# Designing a minibinder for an archaeal photosystem subunit H

The target is an archaeal protein annotated as photosystem reaction center subunit H, possibly a single domain of it.

Target sequence: MLEEASQLENIEVFTPWGVSVGFITSLEVDDEKGEITSLFLEETNEKLVENGSSILIPFRWVQAVGDVVILRYFPQDIPIRSIEEQGPMAYGY

Starting binder, 86 residues: GRPFELRIELEKRLKSDASFEAELILPPGVKGRVKAELSPDGRTIIIQIILESDEELLAILNFTLTVDGRTRRPKYRIRRRKPYNQ

In silico complex, binder last:
Amino acid sequence: MLEEASQLENIEVFTPWGVSVGFITSLEVDDEKGEITSLFLEETNEKLVENGSSILIPFRWVQAVGDVVILRYFPQDIPIRSIEEQGPMAYGY
Amino acid sequence: GRPFELRIELEKRLKSDASFEAELILPPGVKGRVKAELSPDGRTIIIQIILESDEELLAILNFTLTVDGRTRRPKYRIRRRKPYNQ
């Protein structure tokens, strides 16, 4: 079985301060290199994302993967929609 | 179009009685093909995807893997981004 890819299916994602963002619905892959670029969460925590909207979380924001995913960063004061629009910036690190 | 490969590494070597299937869901008017094969050593599933369009698009890859009577259905979002100079 796929350990890393299958470990991410339906895994809960948390902010650095322990607040749930939601569950991973699928992984987004760039067709140029075949590498995972983002986590897709179809439904999200309404306290963090306006209307519980779907978001793409850049894979570079992942700090740890285990029974859950822990992010190293999550925006607090802006609509999460801008994160989806800026998703490709994740490759700049 | 050039083939794109997604490689899925397996924790355990698959036996010949394992089954897997790949389904590619494409936007209207977009043509493409998908083929999933097990590597000779049984440790990697190689999914070859051909998208017949140079346009930006999002395709859905539904992969079904059945091993020892347990079925898993991971889903992948395949994003083609427009080349920089287009």

The site includes the target's N-terminal helix, a strand from Thr25 to Asp30, and nearby loops. Initially, binder strand 7 pairs with that strand, while binder strand 1 reaches the helix. All structures here are models, so every effect on binding is a prediction rather than a measurement. Mutations always refer to the binder.

## Trial 1

Problem: What does Glu9Val + Glu11Lys + Arg80Phe, spanning strand 1, a loop and strand 7, do to the starting design?

Solution: It is predicted to destabilize the complex. Binder Glu9 grazes the target's N-terminus, Glu11 hydrogen-bonds to target Met1 through the backbone, and Arg80 forms a salt bridge with target Asp31. Phenylalanine cannot make that bridge, a possible cause, but the variant has no reliable pose to inspect.

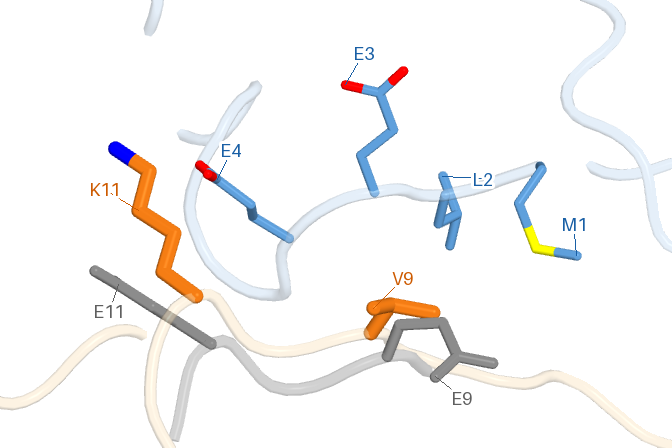
Glu9Val and Glu11Lys near target Met1 to Glu4, with old side chains gray, new ones orange and target residues blue. Only one of the repeated predictions is pictured each time, with dashes for its possible hydrogen bonds; the description keeps to bonds found in a majority of the models.

## Trial 2

Problem: How does the starting design respond to Glu9Trp + Lys12Phe + Ile78His?

Solution: Predicted affinity decreases, and the placement becomes uncertain. Binder Lys12 has no steady contact to lose, but Ile78 rests against target Val29, which may suit a polar histidine poorly.

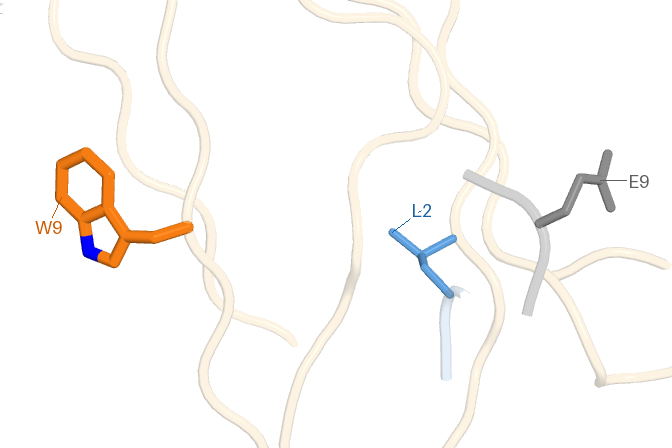
Glu9Trp beside target Leu2.

## Trial 3

Problem: What happens when strand 1 receives Phe4Leu + Arg7Pro + Glu9Pro?

Solution: The complex is predicted to be more stable, making this the best design so far. In a shifted pose, binder Leu4 keeps target Val29 but gives up Asp31 and Gly34. Binder Pro7 gains target Leu2, which Ile8 and Leu10 release, and Pro9 meets target Glu3. Binder Arg81 adds a salt bridge to target Asp30. Compact nonpolar side chains may fit better here, though the credit is shared.

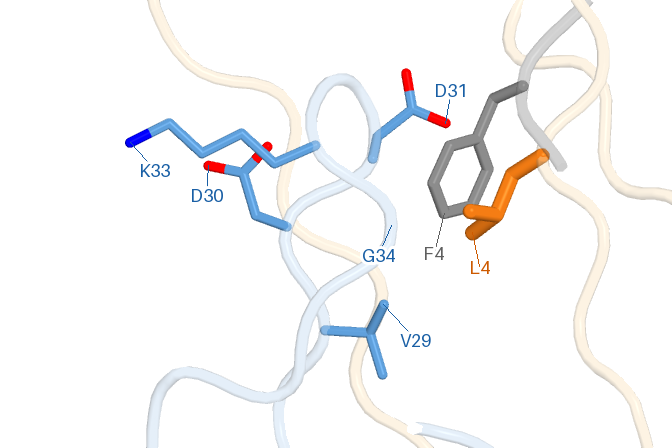
Phe4Leu near target Val29, Asp31 and Gly34.

## Trial 4

Problem: With those mutations carried forward, what does Leu4Phe + Pro7Leu + Arg77Lys do?

Solution: Predicted affinity drops sharply, with no dependable pose. The mutations disturb strand 1's contacts with target Val29 and Leu2. In strand 7, binder Arg77 bridges to target Glu28 and lies against Phe40. Lysine keeps the charge but lacks the flat guanidinium group, which may matter.

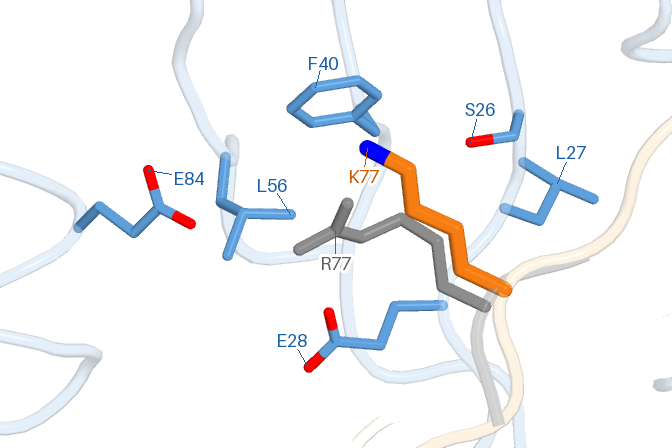
Arg77Lys near target Ser26, Glu28 and Phe40.

## Trial 5

Problem: How does Leu51Phe + Arg79Leu + Arg80Leu, in strands 4 and 7, fare?

Solution: It is expected to hurt greatly. Binder Leu51 touches target Asp31, while Arg79 and Arg80 pair with target Glu28 and Asp31, respectively. Leucines cannot complement these acids, which may be why the model finds no convincing placement.

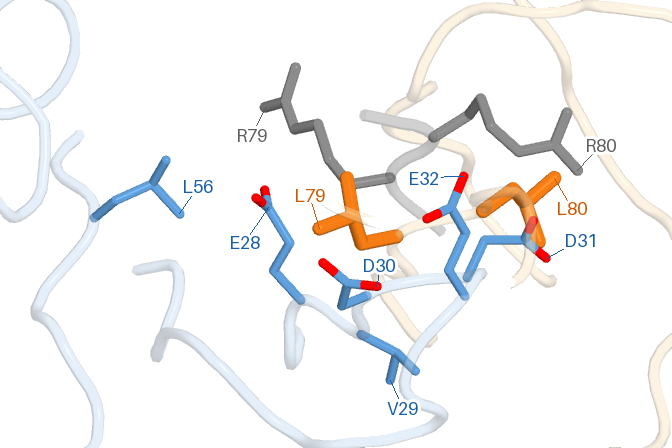
Arg79Leu and Arg80Leu along target Glu28 to Glu32.

## Trial 6

Problem: What follows from Pro7Asp + Arg73Glu + Arg81Ser, one in strand 1 and two in loops?

Solution: Predicted affinity decreases. Binder Asp7 loses proline's contact with target Leu2, and Ser81 only brushes target Asp30, where arginine makes a salt bridge. Binder position 73 stays marginal near target Glu9. The added negative charge probably suits this acidic site poorly.

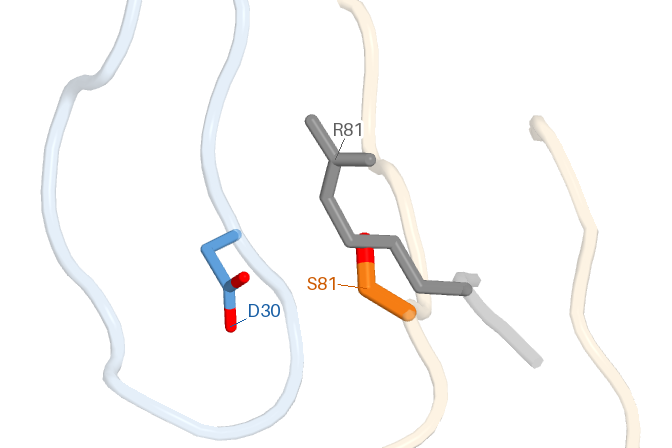
Arg81Ser beside target Asp30.

## Trial 7

Problem: What is the effect of Arg72Met + Arg77Glu + Arg81Gln, in and around strands 6 and 7?

Solution: The trio is predicted to destabilize the complex. The arginines' bridges to target Glu9, Glu28 and Asp30 vanish, and the binder docks differently. Its Met72 meets target Gly66 and Asp67, Glu77 lies against target Ser26, and Gln81 makes a backbone bond to target Val29. The charge pairs may help set the strand alignment.

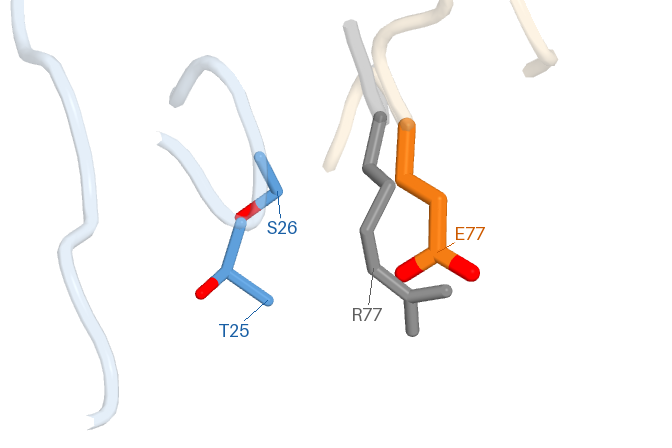
Arg77Glu near target Thr25 and Ser26.

## Trial 8

Problem: How does Leu4Ala + Lys75Leu + Ile78Phe, in strands 1 and 7, compare?

Solution: A large loss of affinity is predicted, and no clear pose emerges. Binder Leu4 and Ile78 both touch target Val29, while Lys75 lies against target Ser26 and bonds to Leu27's backbone. Shrinking one Val29 partner and enlarging the other may spoil the fit.

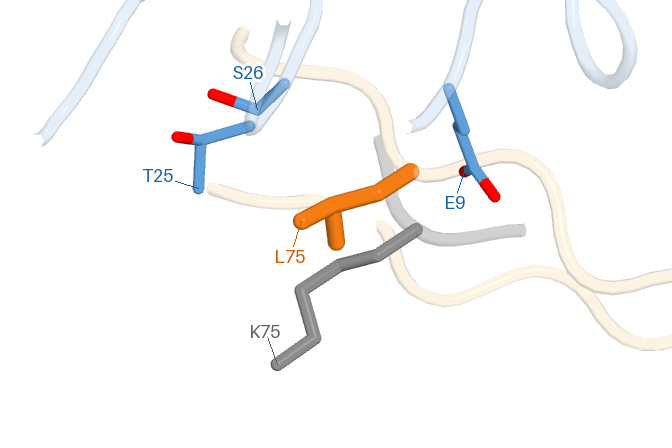
Lys75Leu near target Glu9, Thr25 and Ser26.

## Trial 9

Problem: What comes of Leu6Phe + Arg77Lys + Arg81Asn?

Solution: It is predicted to destabilize the complex severely, leaving the pose unresolved. Binder Leu6 normally touches target Leu2, and Arg81 bridges to target Asp30. Lysine at binder position 77 has now accompanied two large losses, which is suggestive but does not isolate it.

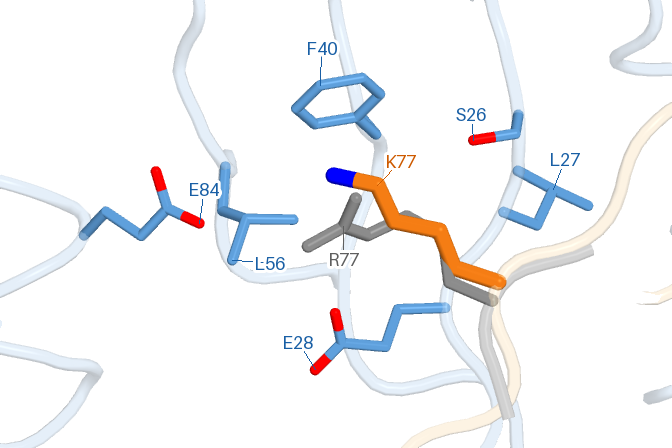
Arg77Lys with target Leu27, Glu28 and Phe40.

## Trial 10

Problem: What does Glu5Asp + Val30Phe, in strand 1 and a loop, do?

Solution: Predicted affinity increases, and this becomes the best design so far. Binder Asp5 only grazes target Leu2, as glutamate does. Binder Phe30 reaches target Pro88, which valine misses, and Pro27 settles against target Pro88, Met89 and Ala90, although Ile78 loses its contacts. Aromatic rings pack well on proline, so Phe30 is the likelier contributor.

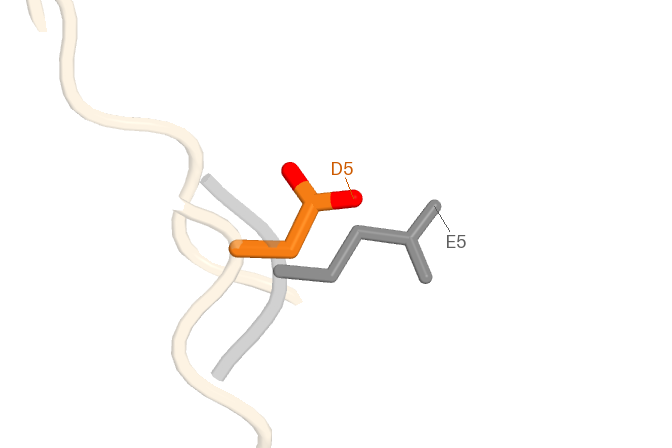
Glu5Asp, with no target residue close enough to draw.

## Trial 11

Problem: Building on that design, how does Ile49Val + Leu57Met + Val67Ala, in strands 4 and 5, fare?

Solution: It is expected to hurt badly, and the docking becomes unreliable. Of the three binder residues, only Leu57 even brushes the target, at Pro88, so contacts do not explain the loss.

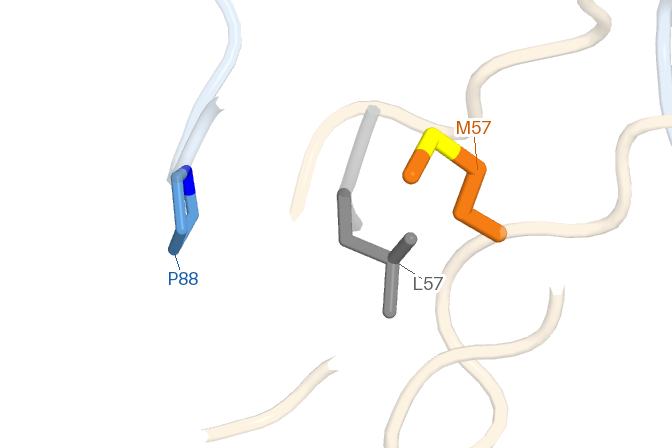
Leu57Met beside target Pro88.

## Trial 12

Problem: What happens with Ile25Trp + Asn62Phe + Arg79His, in strands 2, 5 and 7?

Solution: Predicted affinity falls steeply, without a trustworthy pose. Binder Ile25 sits against target Ala90 and Asn62 skims target Tyr93, so large rings may crowd the target's tail. Histidine, short and mostly neutral, is also unlikely to keep binder Arg79's bridge to target Glu28.

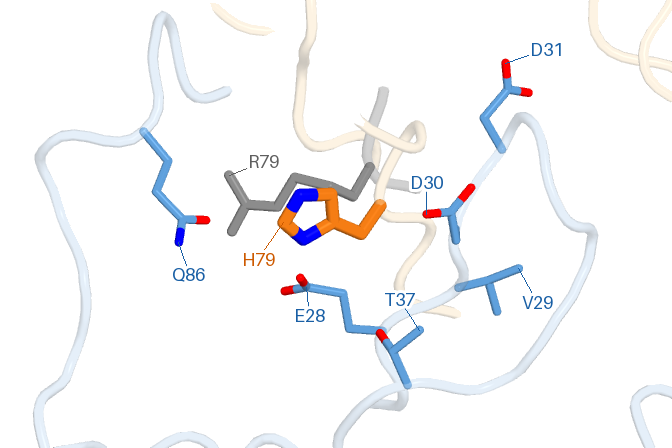
Arg79His near target Glu28 to Asp31.

## Trial 13

Problem: How does Ile49Val + Leu57Met + Lys82Ala, in two strands and a loop, fare?

Solution: It is predicted to stabilize the complex and becomes the best design so far. Binder Met57 still just brushes target Pro88, and positions 49 and 82 make no steady contact. Binder Ile78 regains target Asp31, while Leu6 loses target Leu2 and Arg81 loses a bridge to target Glu28. These contacts do not explain the gain. Trial 11 shares two mutations, so the contrast points to Val67Ala hurting, Lys82Ala helping, or both.

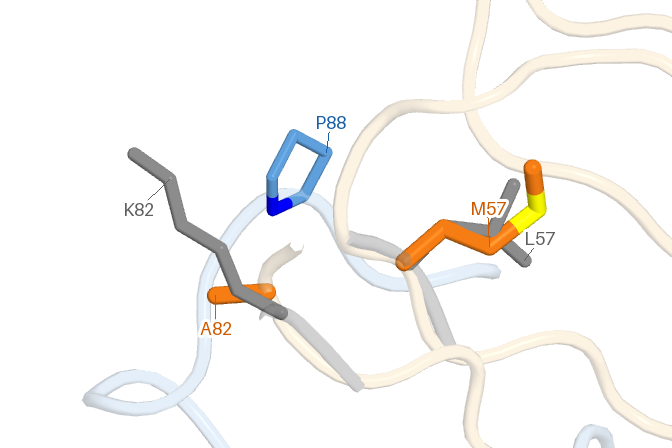
Leu57Met and Lys82Ala, with target Pro88.

## Trial 14

Problem: With that trio retained, what does Leu4Phe + Leu26Ala do?

Solution: Predicted affinity decreases greatly. Binder Phe4 adds target Asp31 and Gly34 to its Val29 contact, while Ala26 loses a faint touch on target Ala90. The pose shifts, separating binder Pro7 from target Glu3 and Arg72 from target Glu9. A larger side chain may gain contacts locally while displacing others.

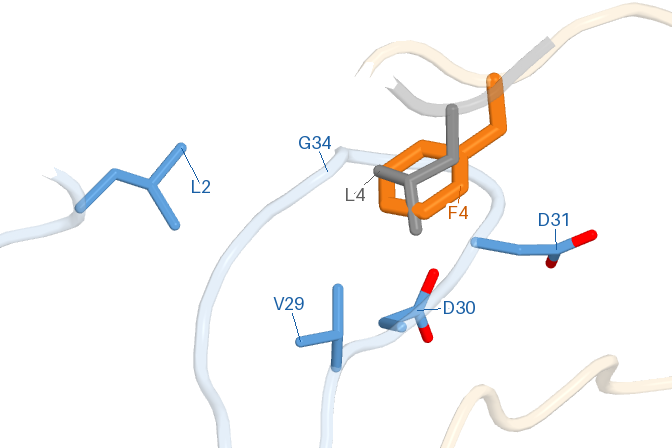
Leu4Phe near target Val29, Asp31 and Gly34.

## Trial 15

Problem: What results from Leu4Met + Leu58Gly, in strands 1 and 5?

Solution: The pair is predicted to be strongly destabilizing, and no firm pose appears. Binder Leu4 touches target Val29. Binder Leu58 makes backbone bonds with target Pro88 and Ala90 and rests on Met89. Glycine removes that side chain and may loosen the strand.

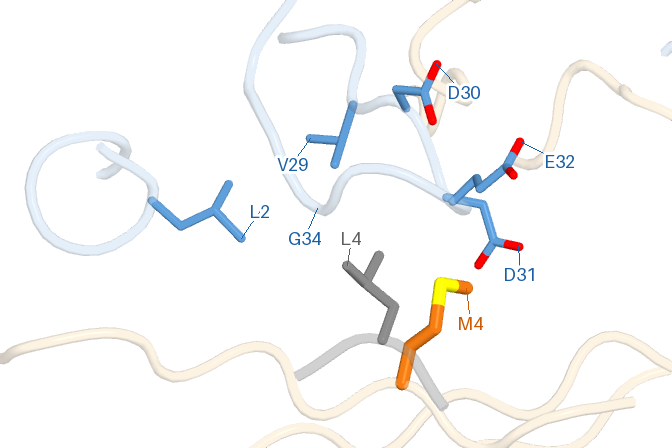
Leu4Met near target Leu2, Val29 and Gly34.

## Trial 16

Problem: How does Arg77Tyr + Arg79Phe + Arg81Met, in strand 7 and the following loop, compare?

Solution: It is expected to hurt severely, leaving the placement in doubt. Binder Arg81 now only grazes target Asp30, but Arg77 and Arg79 both bridge to target Glu28. Aromatic rings offer that acid no countercharge, a likely reason.

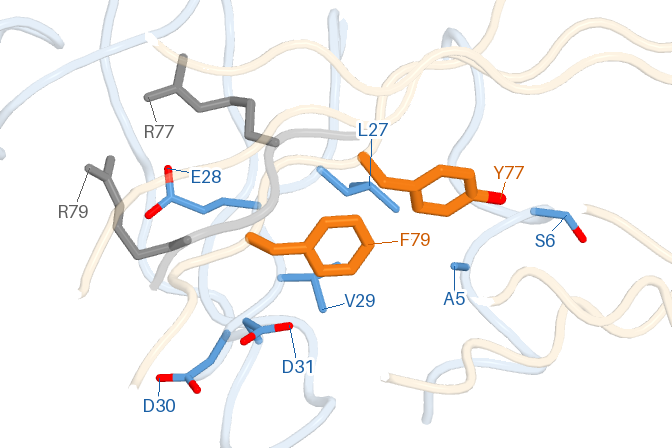
Arg77Tyr and Arg79Phe along target Leu27 to Asp31.

## Trial 17

Problem: What is the effect of Arg2Lys + Ile25Met + Glu56Val, in two loops and strand 2?

Solution: Predicted affinity declines sharply. None of the new residues holds a steady contact. Binder position 25 loses target Ala90, and position 56 loses target Gln86 and a hydrogen bond to Gly87's backbone, which valine's side chain cannot make. The pose shifts, pulling binder Leu4 off target Val29 and Pro7 off target Leu2.

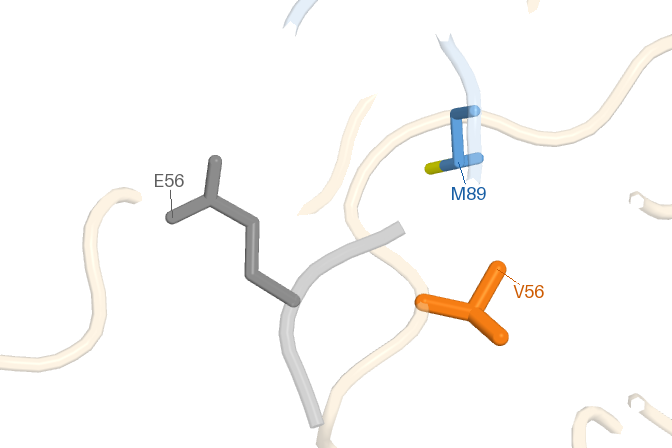
Glu56Val near target Met89.

## Trial 18

Problem: What does Pro7Phe + Phe30Val + Asn62Leu do?

Solution: Substantial destabilization is predicted, with no credible pose. Binder Asn62 has no steady contact, but Pro7 sits against target Leu2 and Glu3, and Phe30 against target Pro88. Changing both may weaken the hold on each end of the target chain.

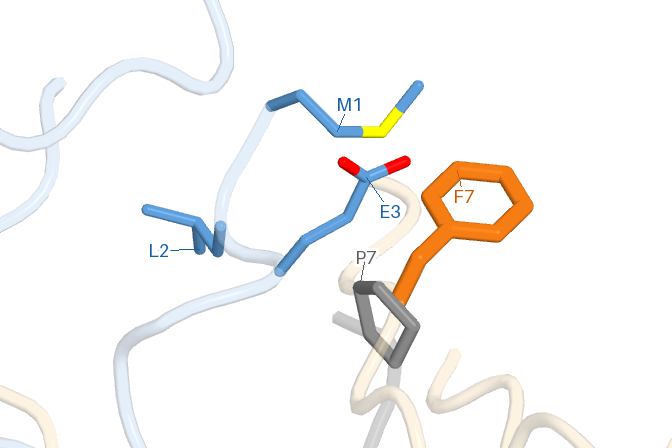
Pro7Phe near target Met1, Leu2 and Glu3.

## What this target wants

The best design overall comes from trial 13, with a confidently modelled interface and a predicted affinity far above the start's. It carries Phe4Leu + Glu5Asp + Arg7Pro + Glu9Pro + Val30Phe + Ile49Val + Leu57Met + Lys82Ala.

Final sequence: GRPLDLPIPLEKRLKSDASFEAELILPPGFKGRVKAELSPDGRTIIIQVILESDEEMLAILNFTLTVDGRTRRPKYRIRRRAPYNQ

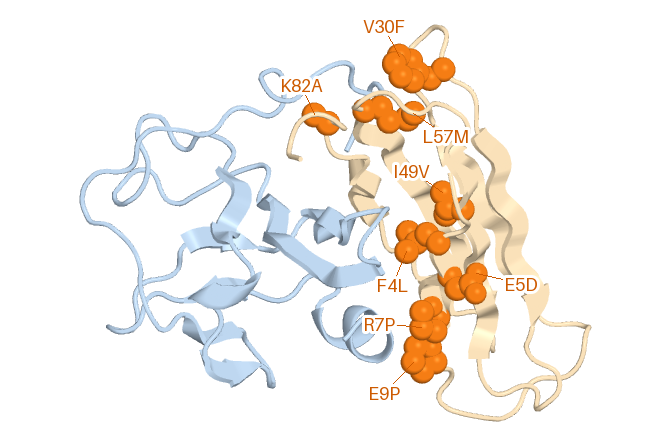
The final complex, with the target pale blue, the binder pale orange and side chains that differ from the start as orange spheres.

Since mutations come in groups, individual preferences are inferences. The predictions favor a positively charged binder strand paired with target Leu27 to Asp31. Binder Arg77 and Arg79 meet target Glu28, Arg80 meets target Asp31, and nearby Arg72 meets target Glu9.

They also favor modest nonpolar side chains in strand 1, with binder Leu4 on target Val29 and Pro7 on target Leu2. Along the target's tail, from Gln86 to Tyr93, they favor nonpolar packing by binder Ile25, Pro27, Phe30, Leu58 and Ile60, supported by hydrogen bonds from Glu56 and Leu58's backbone.

The predictions argue against replacing binder Arg77 or Arg79, even with similar residues, against aromatic bulk at binder positions 4 and 7, and against trimming the side chains that hold the target's tail.